# Side-chain changes in a nanobody directed at LSm3

The target was the eukaryotic U6 snRNA-associated Sm-like protein LSm3, a subunit of ring-shaped complexes involved in RNA processing. The site considered here lay mainly on its β-strands, with adjoining loops, and mixed hydrophobic, polar and charged side chains.

Target sequence: MSTAASPAAPAATTNPPVQSSVEEPLDLVRLSLDENIYVKLRGDRELRGKLHAFDQHLNMVLGDVEENVTHVDLNPETQEEIVRTTSRKVDMLFVRGDGVILVSPPAKAV

Starting nanobody (VHH) sequence: QVQLQESGGGLVQAGGSLRLSCAASGSISSVDAVGWYRQAPGKQREFVAISWKEGTKYAGSVKGRFTISRDNAKNTVYLQMNSLEPEDTAVYYCNVQLDGDDYWGQGTQVTVSA

Residues were numbered sequentially along each chain, not by an antibody scheme. All structures, and all gains, losses and ties in binding, were computed estimates rather than measurements. Each trial changed two binder residues and was compared with the incumbent, the best design up to that point. The first incumbent was the starting nanobody, which could not be placed reliably on the target.

## Trial 1: A33P and D102I

Modeling suggested that, upon A33P and D102I, the binder lost affinity for the target. Proline constrained the backbone in CDR1, and isoleucine replaced a CDR3 acid with a branched hydrocarbon. Neither design had a dependable placement, so contacts could not explain the loss. Both changes were dropped.

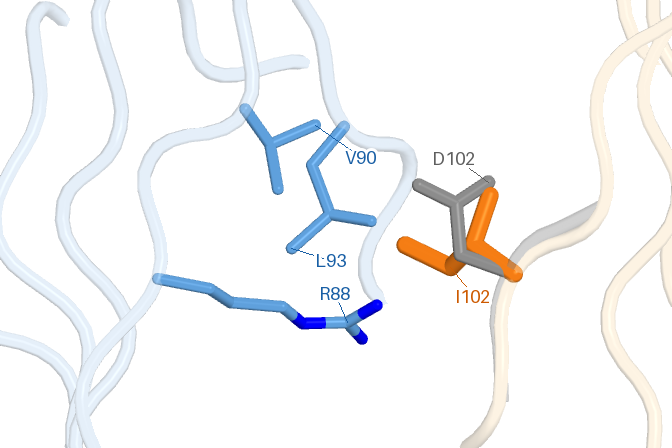
D102I near target Arg88, Val90 and Leu93, with the old binder laid onto the new pose; in close-ups the old side chain is gray, the new one orange and target residues blue. Only one of the repeated predictions is pictured each time, with dashes for its possible hydrogen bonds; the text follows the consensus of the predictions, so the two can differ.

## Trial 2: A33V and G100T

The A33V/G100T variant was predicted to be a worse binder than the incumbent. Both changes put β-branched side chains at small positions, in CDR1 and CDR3 respectively. The binding mode remained unresolved, leaving the cause unknown, and the starting design stayed.

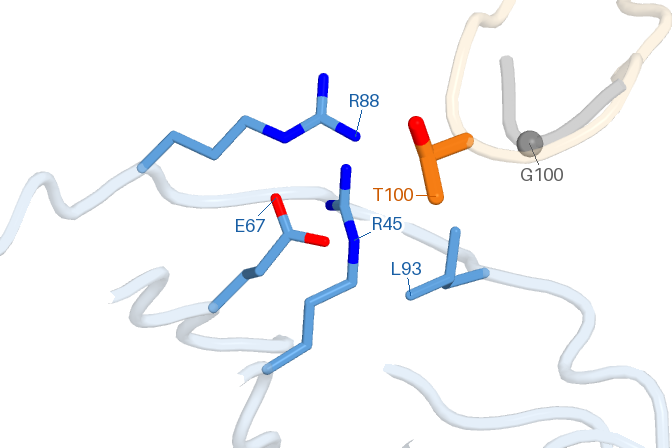
G100T with target Arg45, Glu67, Arg88 and Leu93.

## Trial 3: K57I and G100F

In this model, K57I and G100F appeared to leave the binder better at binding the target. A defined complex emerged, with Ile57 in CDR2 resting against target Ala53. Phe100 in CDR3 lay against target Leu41 and Arg45 and formed a backbone hydrogen bond to target Arg88. An aromatic ring can cover both a leucine and the long stem of an arginine, which plausibly suited this patch, although either change could have contributed. The variant became the incumbent.

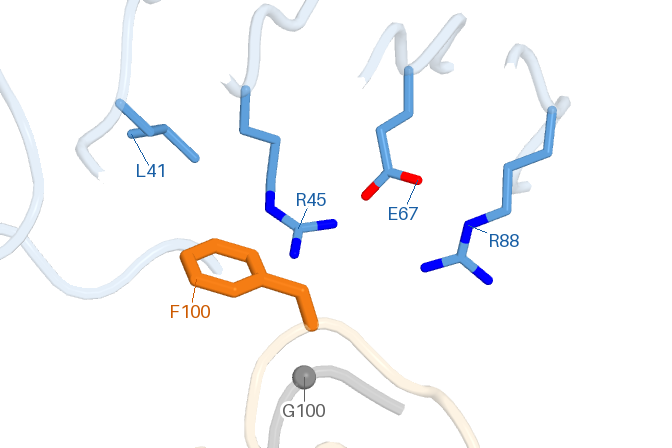
G100F with target Leu41, Arg45, Glu67 and Arg88.

## Trial 4: A33Y and W52L

The A33Y/W52L variant showed far poorer predicted binding. In the incumbent, Ala33 touched target Phe94, while Trp52 in CDR2 covered target Asp55, Asn59 and Phe94 and hydrogen-bonded to that aspartate. The variant had no reliable placement. Tyrosine may have crowded the target ring, and leucine lacked the indole's breadth and hydrogen-bond donor. Neither was kept.

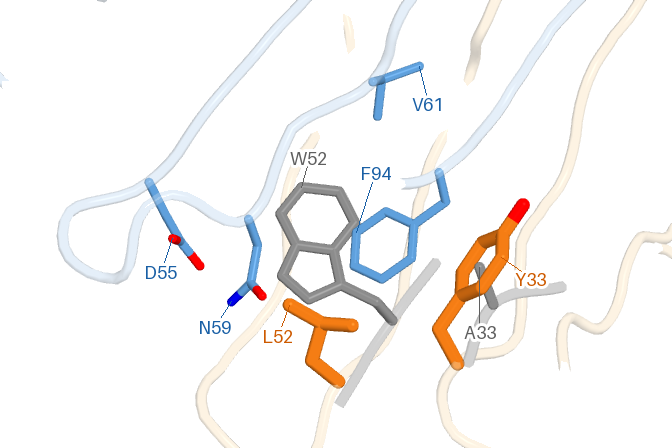
W52L and A33Y with target Asp55, Asn59, Val61 and Phe94.

## Trial 5: D32Q and E54Y

Upon D32Q and E54Y, the binder was predicted to lose affinity. Asp32 in CDR1 had contacted target Phe94 and formed a salt bridge with target Arg96. Glu54 in CDR2 had hydrogen-bonded to target His57, though close to the like charge of target Asp55. With both acids gone, the complex became uncertain, so any relief of repulsion was apparently outweighed. The incumbent stood.

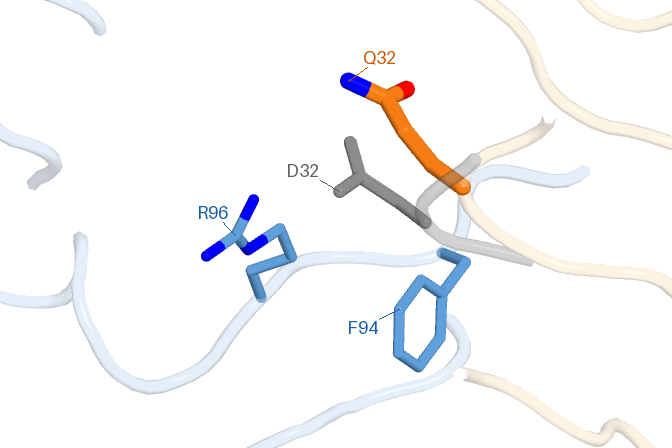
D32Q with target Phe94 and Arg96.

## Trial 6: A33V and Q97V

The A33V/Q97V variant was computed to be a far worse binder than the incumbent, and was discarded. Ala33 and the CDR3 residue Gln97 had both touched target Phe94, with Gln97 also hydrogen-bonding to its backbone. The variant could not be docked with confidence. Valine's side chain cannot hydrogen-bond, and two branched residues may have fitted poorly around the ring.

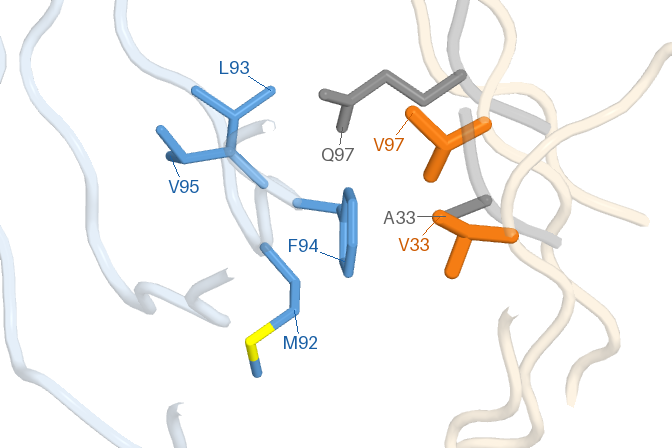
Q97V and A33V with target Met92, Leu93, Phe94 and Val95.

## Trial 7: D32L and Q97G

In the model, D32L and Q97G left the binder no better or worse at binding. Leu32 kept contact with target Phe94 and Arg96 without the salt bridge, while Gly97 gave up glutamine's hold on target Phe94 and only grazed target Arg96. The binder repositioned: Lys53 paired with target Asp55, and Tyr37 traded packing against target Met92 for a hydrogen bond to its backbone. Ile50 and Ile57 left target Val61 and Ala53, respectively. The new contacts may have offset the losses, so the Gln97 hydrogen bond appeared replaceable. The incumbent was retained.

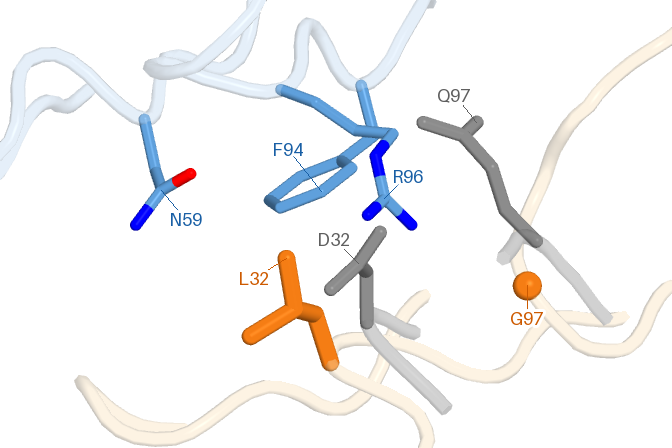
D32L and Q97G with target Asn59, Phe94 and Arg96, the old binder laid onto the new pose.

## Trial 8: D32N and W52Q

The D32N/W52Q variant showed much poorer binding in the prediction and lacked a well-defined complex. Asparagine removed the charge that had paired with target Arg96, and glutamine removed the ring that had covered target Asp55, Asn59 and Phe94. Since the Asp32 salt bridge had been dispensable in trial 7, losing tryptophan was the likelier cause. Both changes were rejected.

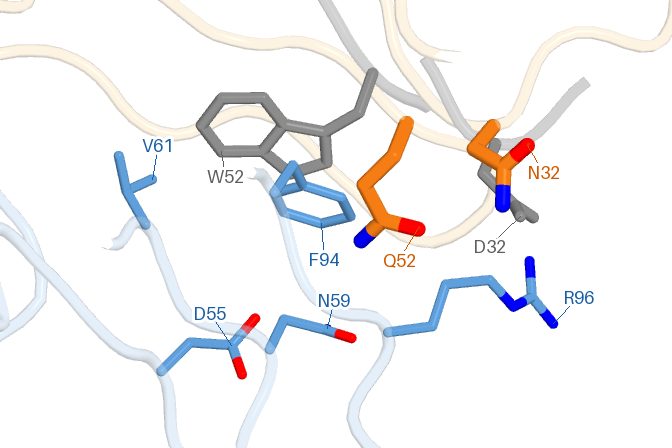
W52Q and D32N with target Asp55, Asn59, Val61, Phe94 and Arg96.

## Trial 9: K53R and D102K

Modeling suggested that, with K53R and D102K, the binder gained affinity. Position 53 in CDR2 made no consistent contact as either lysine or arginine. Asp102 had only brushed target Val90, whereas Lys102 lay against target Met92, where its methylene chain plausibly suited the nonpolar methionine. This was the visible difference, but an indirect effect of Arg53 could not be excluded. Both changes entered the incumbent.

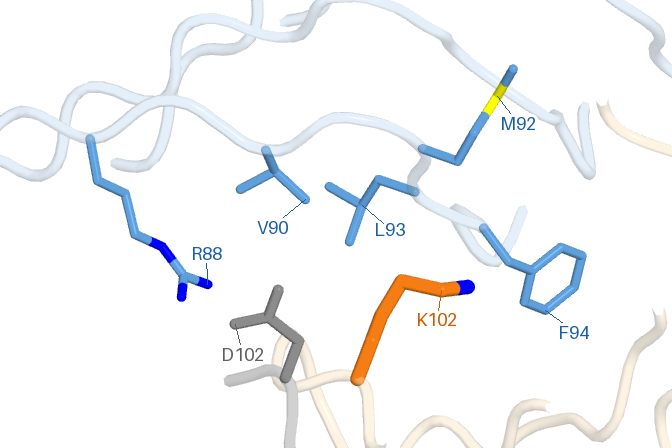
D102K with target Arg88, Val90, Met92, Leu93 and Phe94.

## Trial 10: Q97R and D101P

The Q97R/D101P variant was predicted to be a far worse binder than the incumbent. Gln97 had hydrogen-bonded to the backbone of target Phe94, and Asp101 in CDR3 had formed a salt bridge with target Arg88. No trustworthy placement remained. Arginine may have been too long for its position, while proline removed the charge and may have distorted the loop. Neither was carried forward.

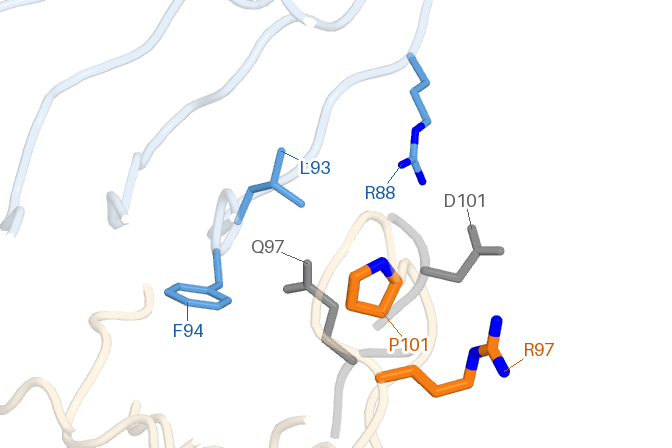
D101P and Q97R with target Arg88, Leu93 and Phe94.

## Trial 11: A33Q and Q97M

In this model, A33Q and Q97M appeared to leave the binder much worse at binding, and both were dropped. The contacts of Ala33 and Gln97 with target Phe94 gave way to an unresolved complex. Methionine resembled glutamine in length but lacked its amide, and the larger residue at position 33 again raised the possibility of crowding.

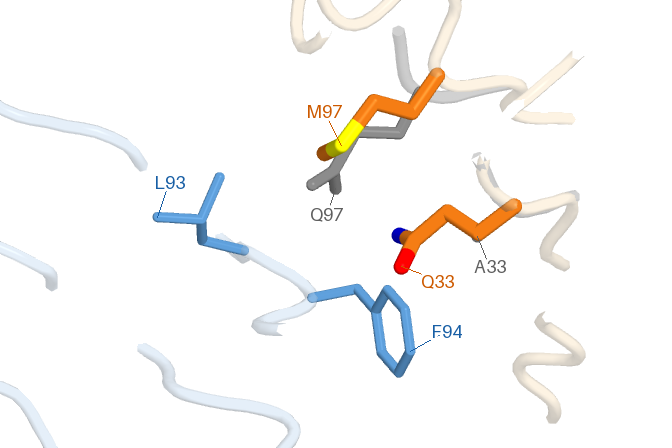
Q97M and A33Q with target Leu93 and Phe94, the variant laid onto the earlier design's pose.

## Trial 12: I50N and E54D

The I50N/E54D variant showed far poorer computed binding and could not be positioned reliably. Ile50 in CDR2 had bridged target Val61 and Phe94, a hydrophobic surface that offers little to a polar amide. Glu54, by now paired with target Arg96, kept its charge as aspartate but may have lost the necessary reach. The incumbent was unchanged.

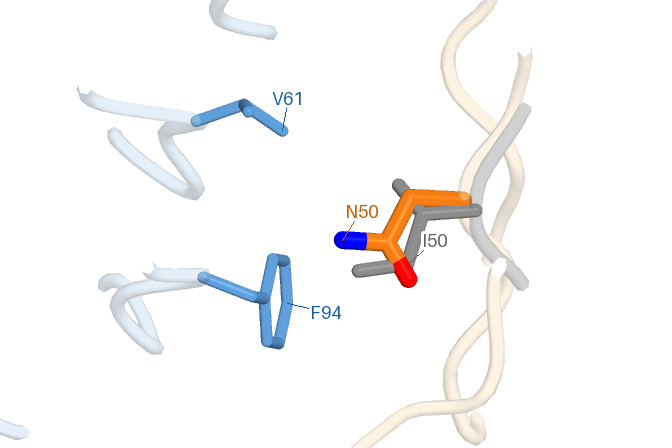
I50N with target Val61 and Phe94.

## Trial 13: Y58W and F100V

Upon Y58W and F100V, the modeled binder lost affinity. Position 58 in CDR2 had no persistent target contact before or after. Val100 still touched target Leu93 and met target Glu67 and Arg88, but lacked phenylalanine's contacts with target Leu41 and Arg45 and its backbone hydrogen bond. Trp52 also left target Asp55. Valine was probably too short to span the patch, and the variant was set aside.

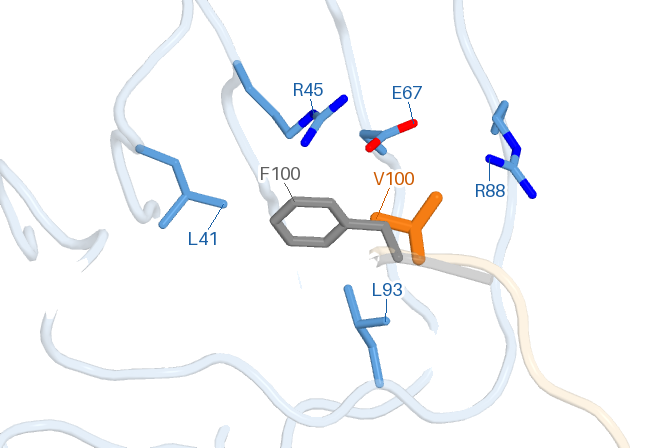
F100V with target Leu41, Arg45, Glu67, Arg88 and Leu93.

## Trial 14: I57V and D101Y

The I57V/D101Y variant was predicted to be about as good a binder as the incumbent, which stayed. Position 57 moved from target Phe54 to target His52 and Val61, while Tyr101 lost the salt bridge with target Arg88 and found no lasting partner. Trp52 exchanged target Asp55 and Asn59 for Val61, and Tyr37 left target Met92 to hydrogen-bond with target Asp91. These rearrangements may have compensated for the lost ion pair.

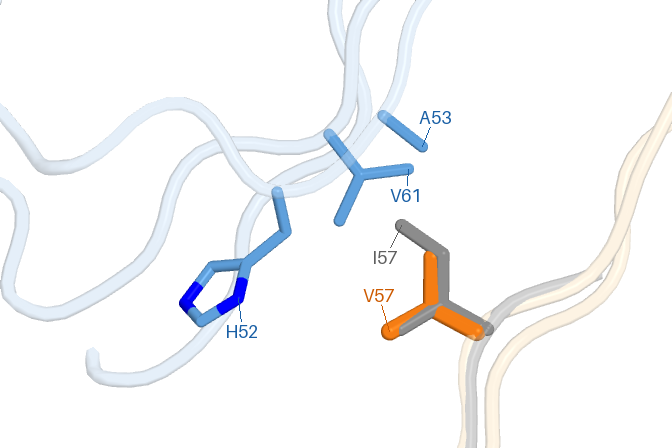
I57V with target His52, Ala53 and Val61, the old binder laid onto the new pose.

## Trial 15: Y58V and K102S

In the model, Y58V and K102S left the binder far better at binding the target. Val58, like the tyrosine, made no regular contact. Ser102 replaced lysine's packing against target Met92 with a hydrogen bond to its backbone. The binder shifted, bringing framework Trp104 onto target Met92, framework Tyr37 onto target Val61 and Ile57 onto target Asp55, which Trp52 left. A short polar residue may have let the binder settle closer to the strand, though Val58 could have helped indirectly. This variant became the incumbent.

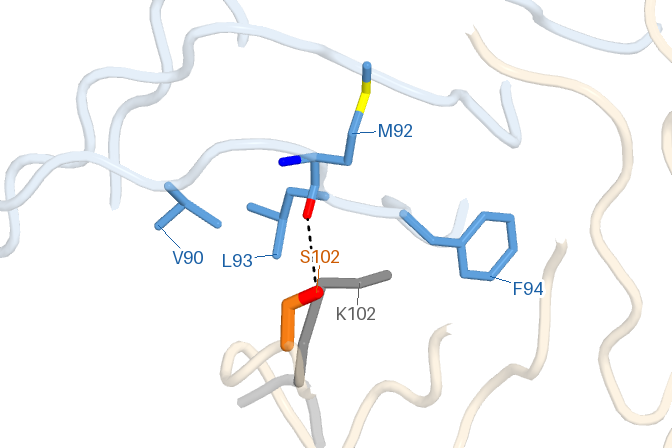
K102S with target Val90, Met92, Leu93 and Phe94.

## Trial 16: W52F and F100G

The W52F/F100G variant showed far poorer predicted binding and was discarded. Phe52 preserved tryptophan's contacts with target Asn59 and Phe94. Gly100 kept the backbone hydrogen bond to target Arg88 but lost the packing against target Leu41, Arg45 and Leu93, and Tyr37 parted from target Val61. The missing ring at position 100 seemed the main cost, although the smaller ring at position 52 may have added to it.

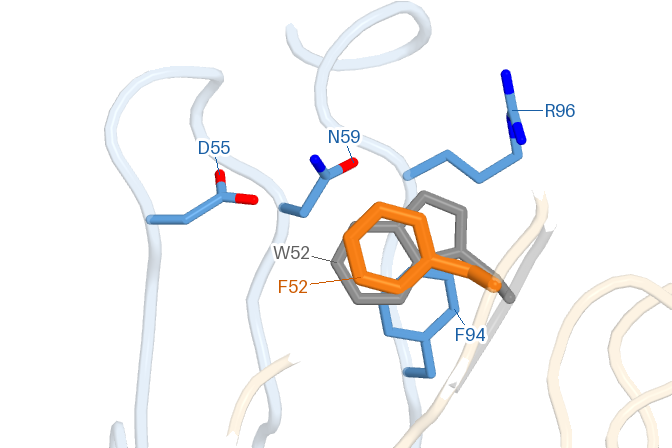
W52F with target Asp55, Asn59, Phe94 and Arg96.

## Trial 17: E54Y and D101W

Modeling suggested that, upon E54Y and D101W, the binder lost much of its affinity. Bulky, neutral rings replaced the acids that had paired with target Arg96 and Arg88, respectively, and the placement became unreliable. Losing the Asp101 bridge had been tolerated in trial 14, so the cause may have been the loss of Glu54, of both bridges together, or tryptophan's bulk. The incumbent stood.

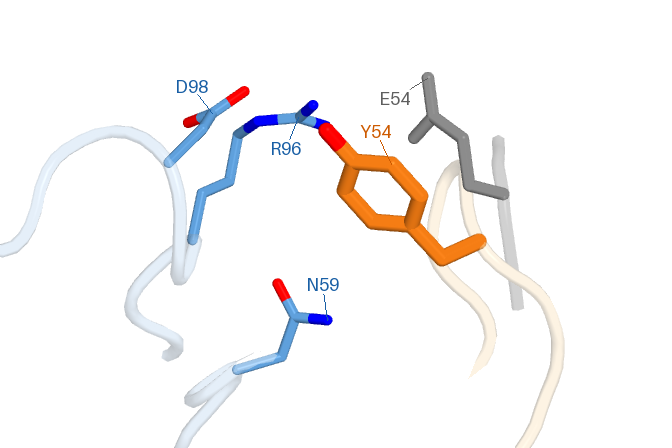
E54Y with target Asn59, Arg96 and Asp98, the variant laid onto the earlier design's pose.

## Trial 18: I57N and S102Q

The I57N/S102Q variant was computed to be a worse binder than the incumbent. Asn57 touched target Ala53, where isoleucine had covered target Phe54, Asp55 and Asn59. Gln102 kept the hydrogen bond to the target Met92 backbone, but the binder moved. Asp32 regained target Phe94 and its bridge with target Arg96, while the Glu54 and Asp101 salt bridges broke and framework Phe47 left target Val61. Either the polarity of Asn57 or the length of Gln102 may have displaced the binder, and neither was kept.

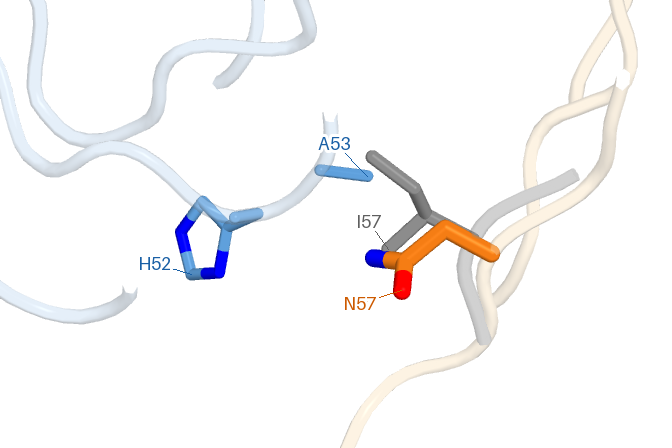
I57N with target His52 and Ala53, the old binder laid onto the new pose.

## Trial 19: Q97R and F100Y

In this model, Q97R and F100Y appeared to leave the binder far worse at binding, and both were rejected. Gln97 had engaged target Phe94, and Phe100 had lain against target Leu41, Arg45 and Leu93, but the variant had no credible placement. Q97R had also accompanied a large loss in trial 10, making it the stronger suspect and leaving the effect of tyrosine's hydroxyl unknown.

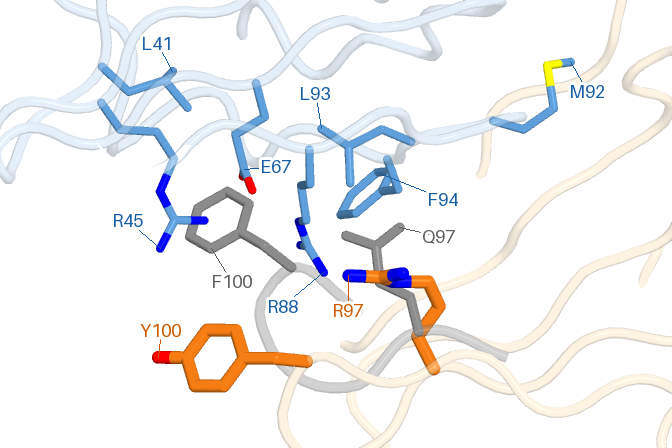
F100Y and Q97R with target Leu41, Arg45, Glu67, Arg88, Met92, Leu93 and Phe94.

## The resulting design

The best design overall came from trial 15 and differed from the start by K53R, K57I, Y58V, G100F and D102S. It was predicted to bind far better than the starting nanobody, through a confidently modeled interface.

Final sequence: QVQLQESGGGLVQAGGSLRLSCAASGSISSVDAVGWYRQAPGKQREFVAISWREGTIVAGSVKGRFTISRDNAKNTVYLQMNSLEPEDTAVYYCNVQLDFDSYWGQGTQVTVSA

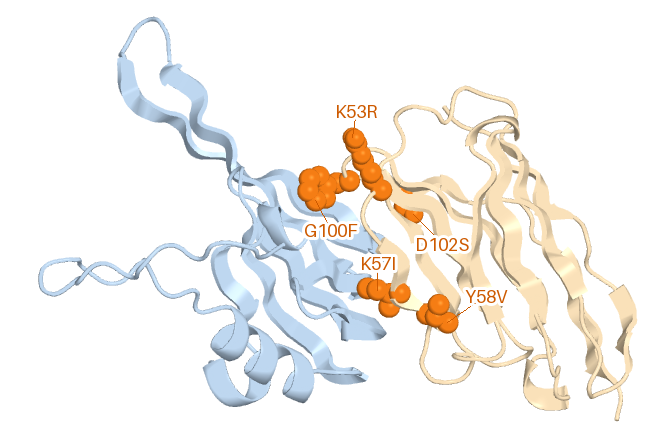
The whole final complex, with the target pale blue, the binder pale orange and side chains that differ from the start as orange spheres.

## What LSm3 asked of a binder

Because changes came in pairs, preferences at single positions remained inferences. The predictions favored nonpolar cover for target Phe94 and Val61, with a small Ala33, a hydrophobic Ile50 and an aromatic Trp52 around the phenylalanine. Framework Tyr37 and Phe47 covered the valine, while binder Tyr37, Arg45 and Trp104 surrounded target Met92. Phenylalanine was favored at position 100, spanning target Leu41, Arg45 and Leu93, and a branched hydrophobic residue at position 57.

Among polar contacts, the predictions favored Gln97 and a short Ser102, which hydrogen-bonded to the backbone of target Phe94 and Met92. Glu54 and Asp101 complemented target Arg96 and Arg88. Of these residues, Gln97 and Asp101 were each replaced once without predicted loss, when other contacts rearranged. Arg53 and Val58 had no evident direct role.

The predictions argued against enlarging Ala33, removing the ring at position 52 or 100, placing asparagine at position 50 or 57, shortening or neutralizing Glu54, and putting arginine, methionine or valine at position 97.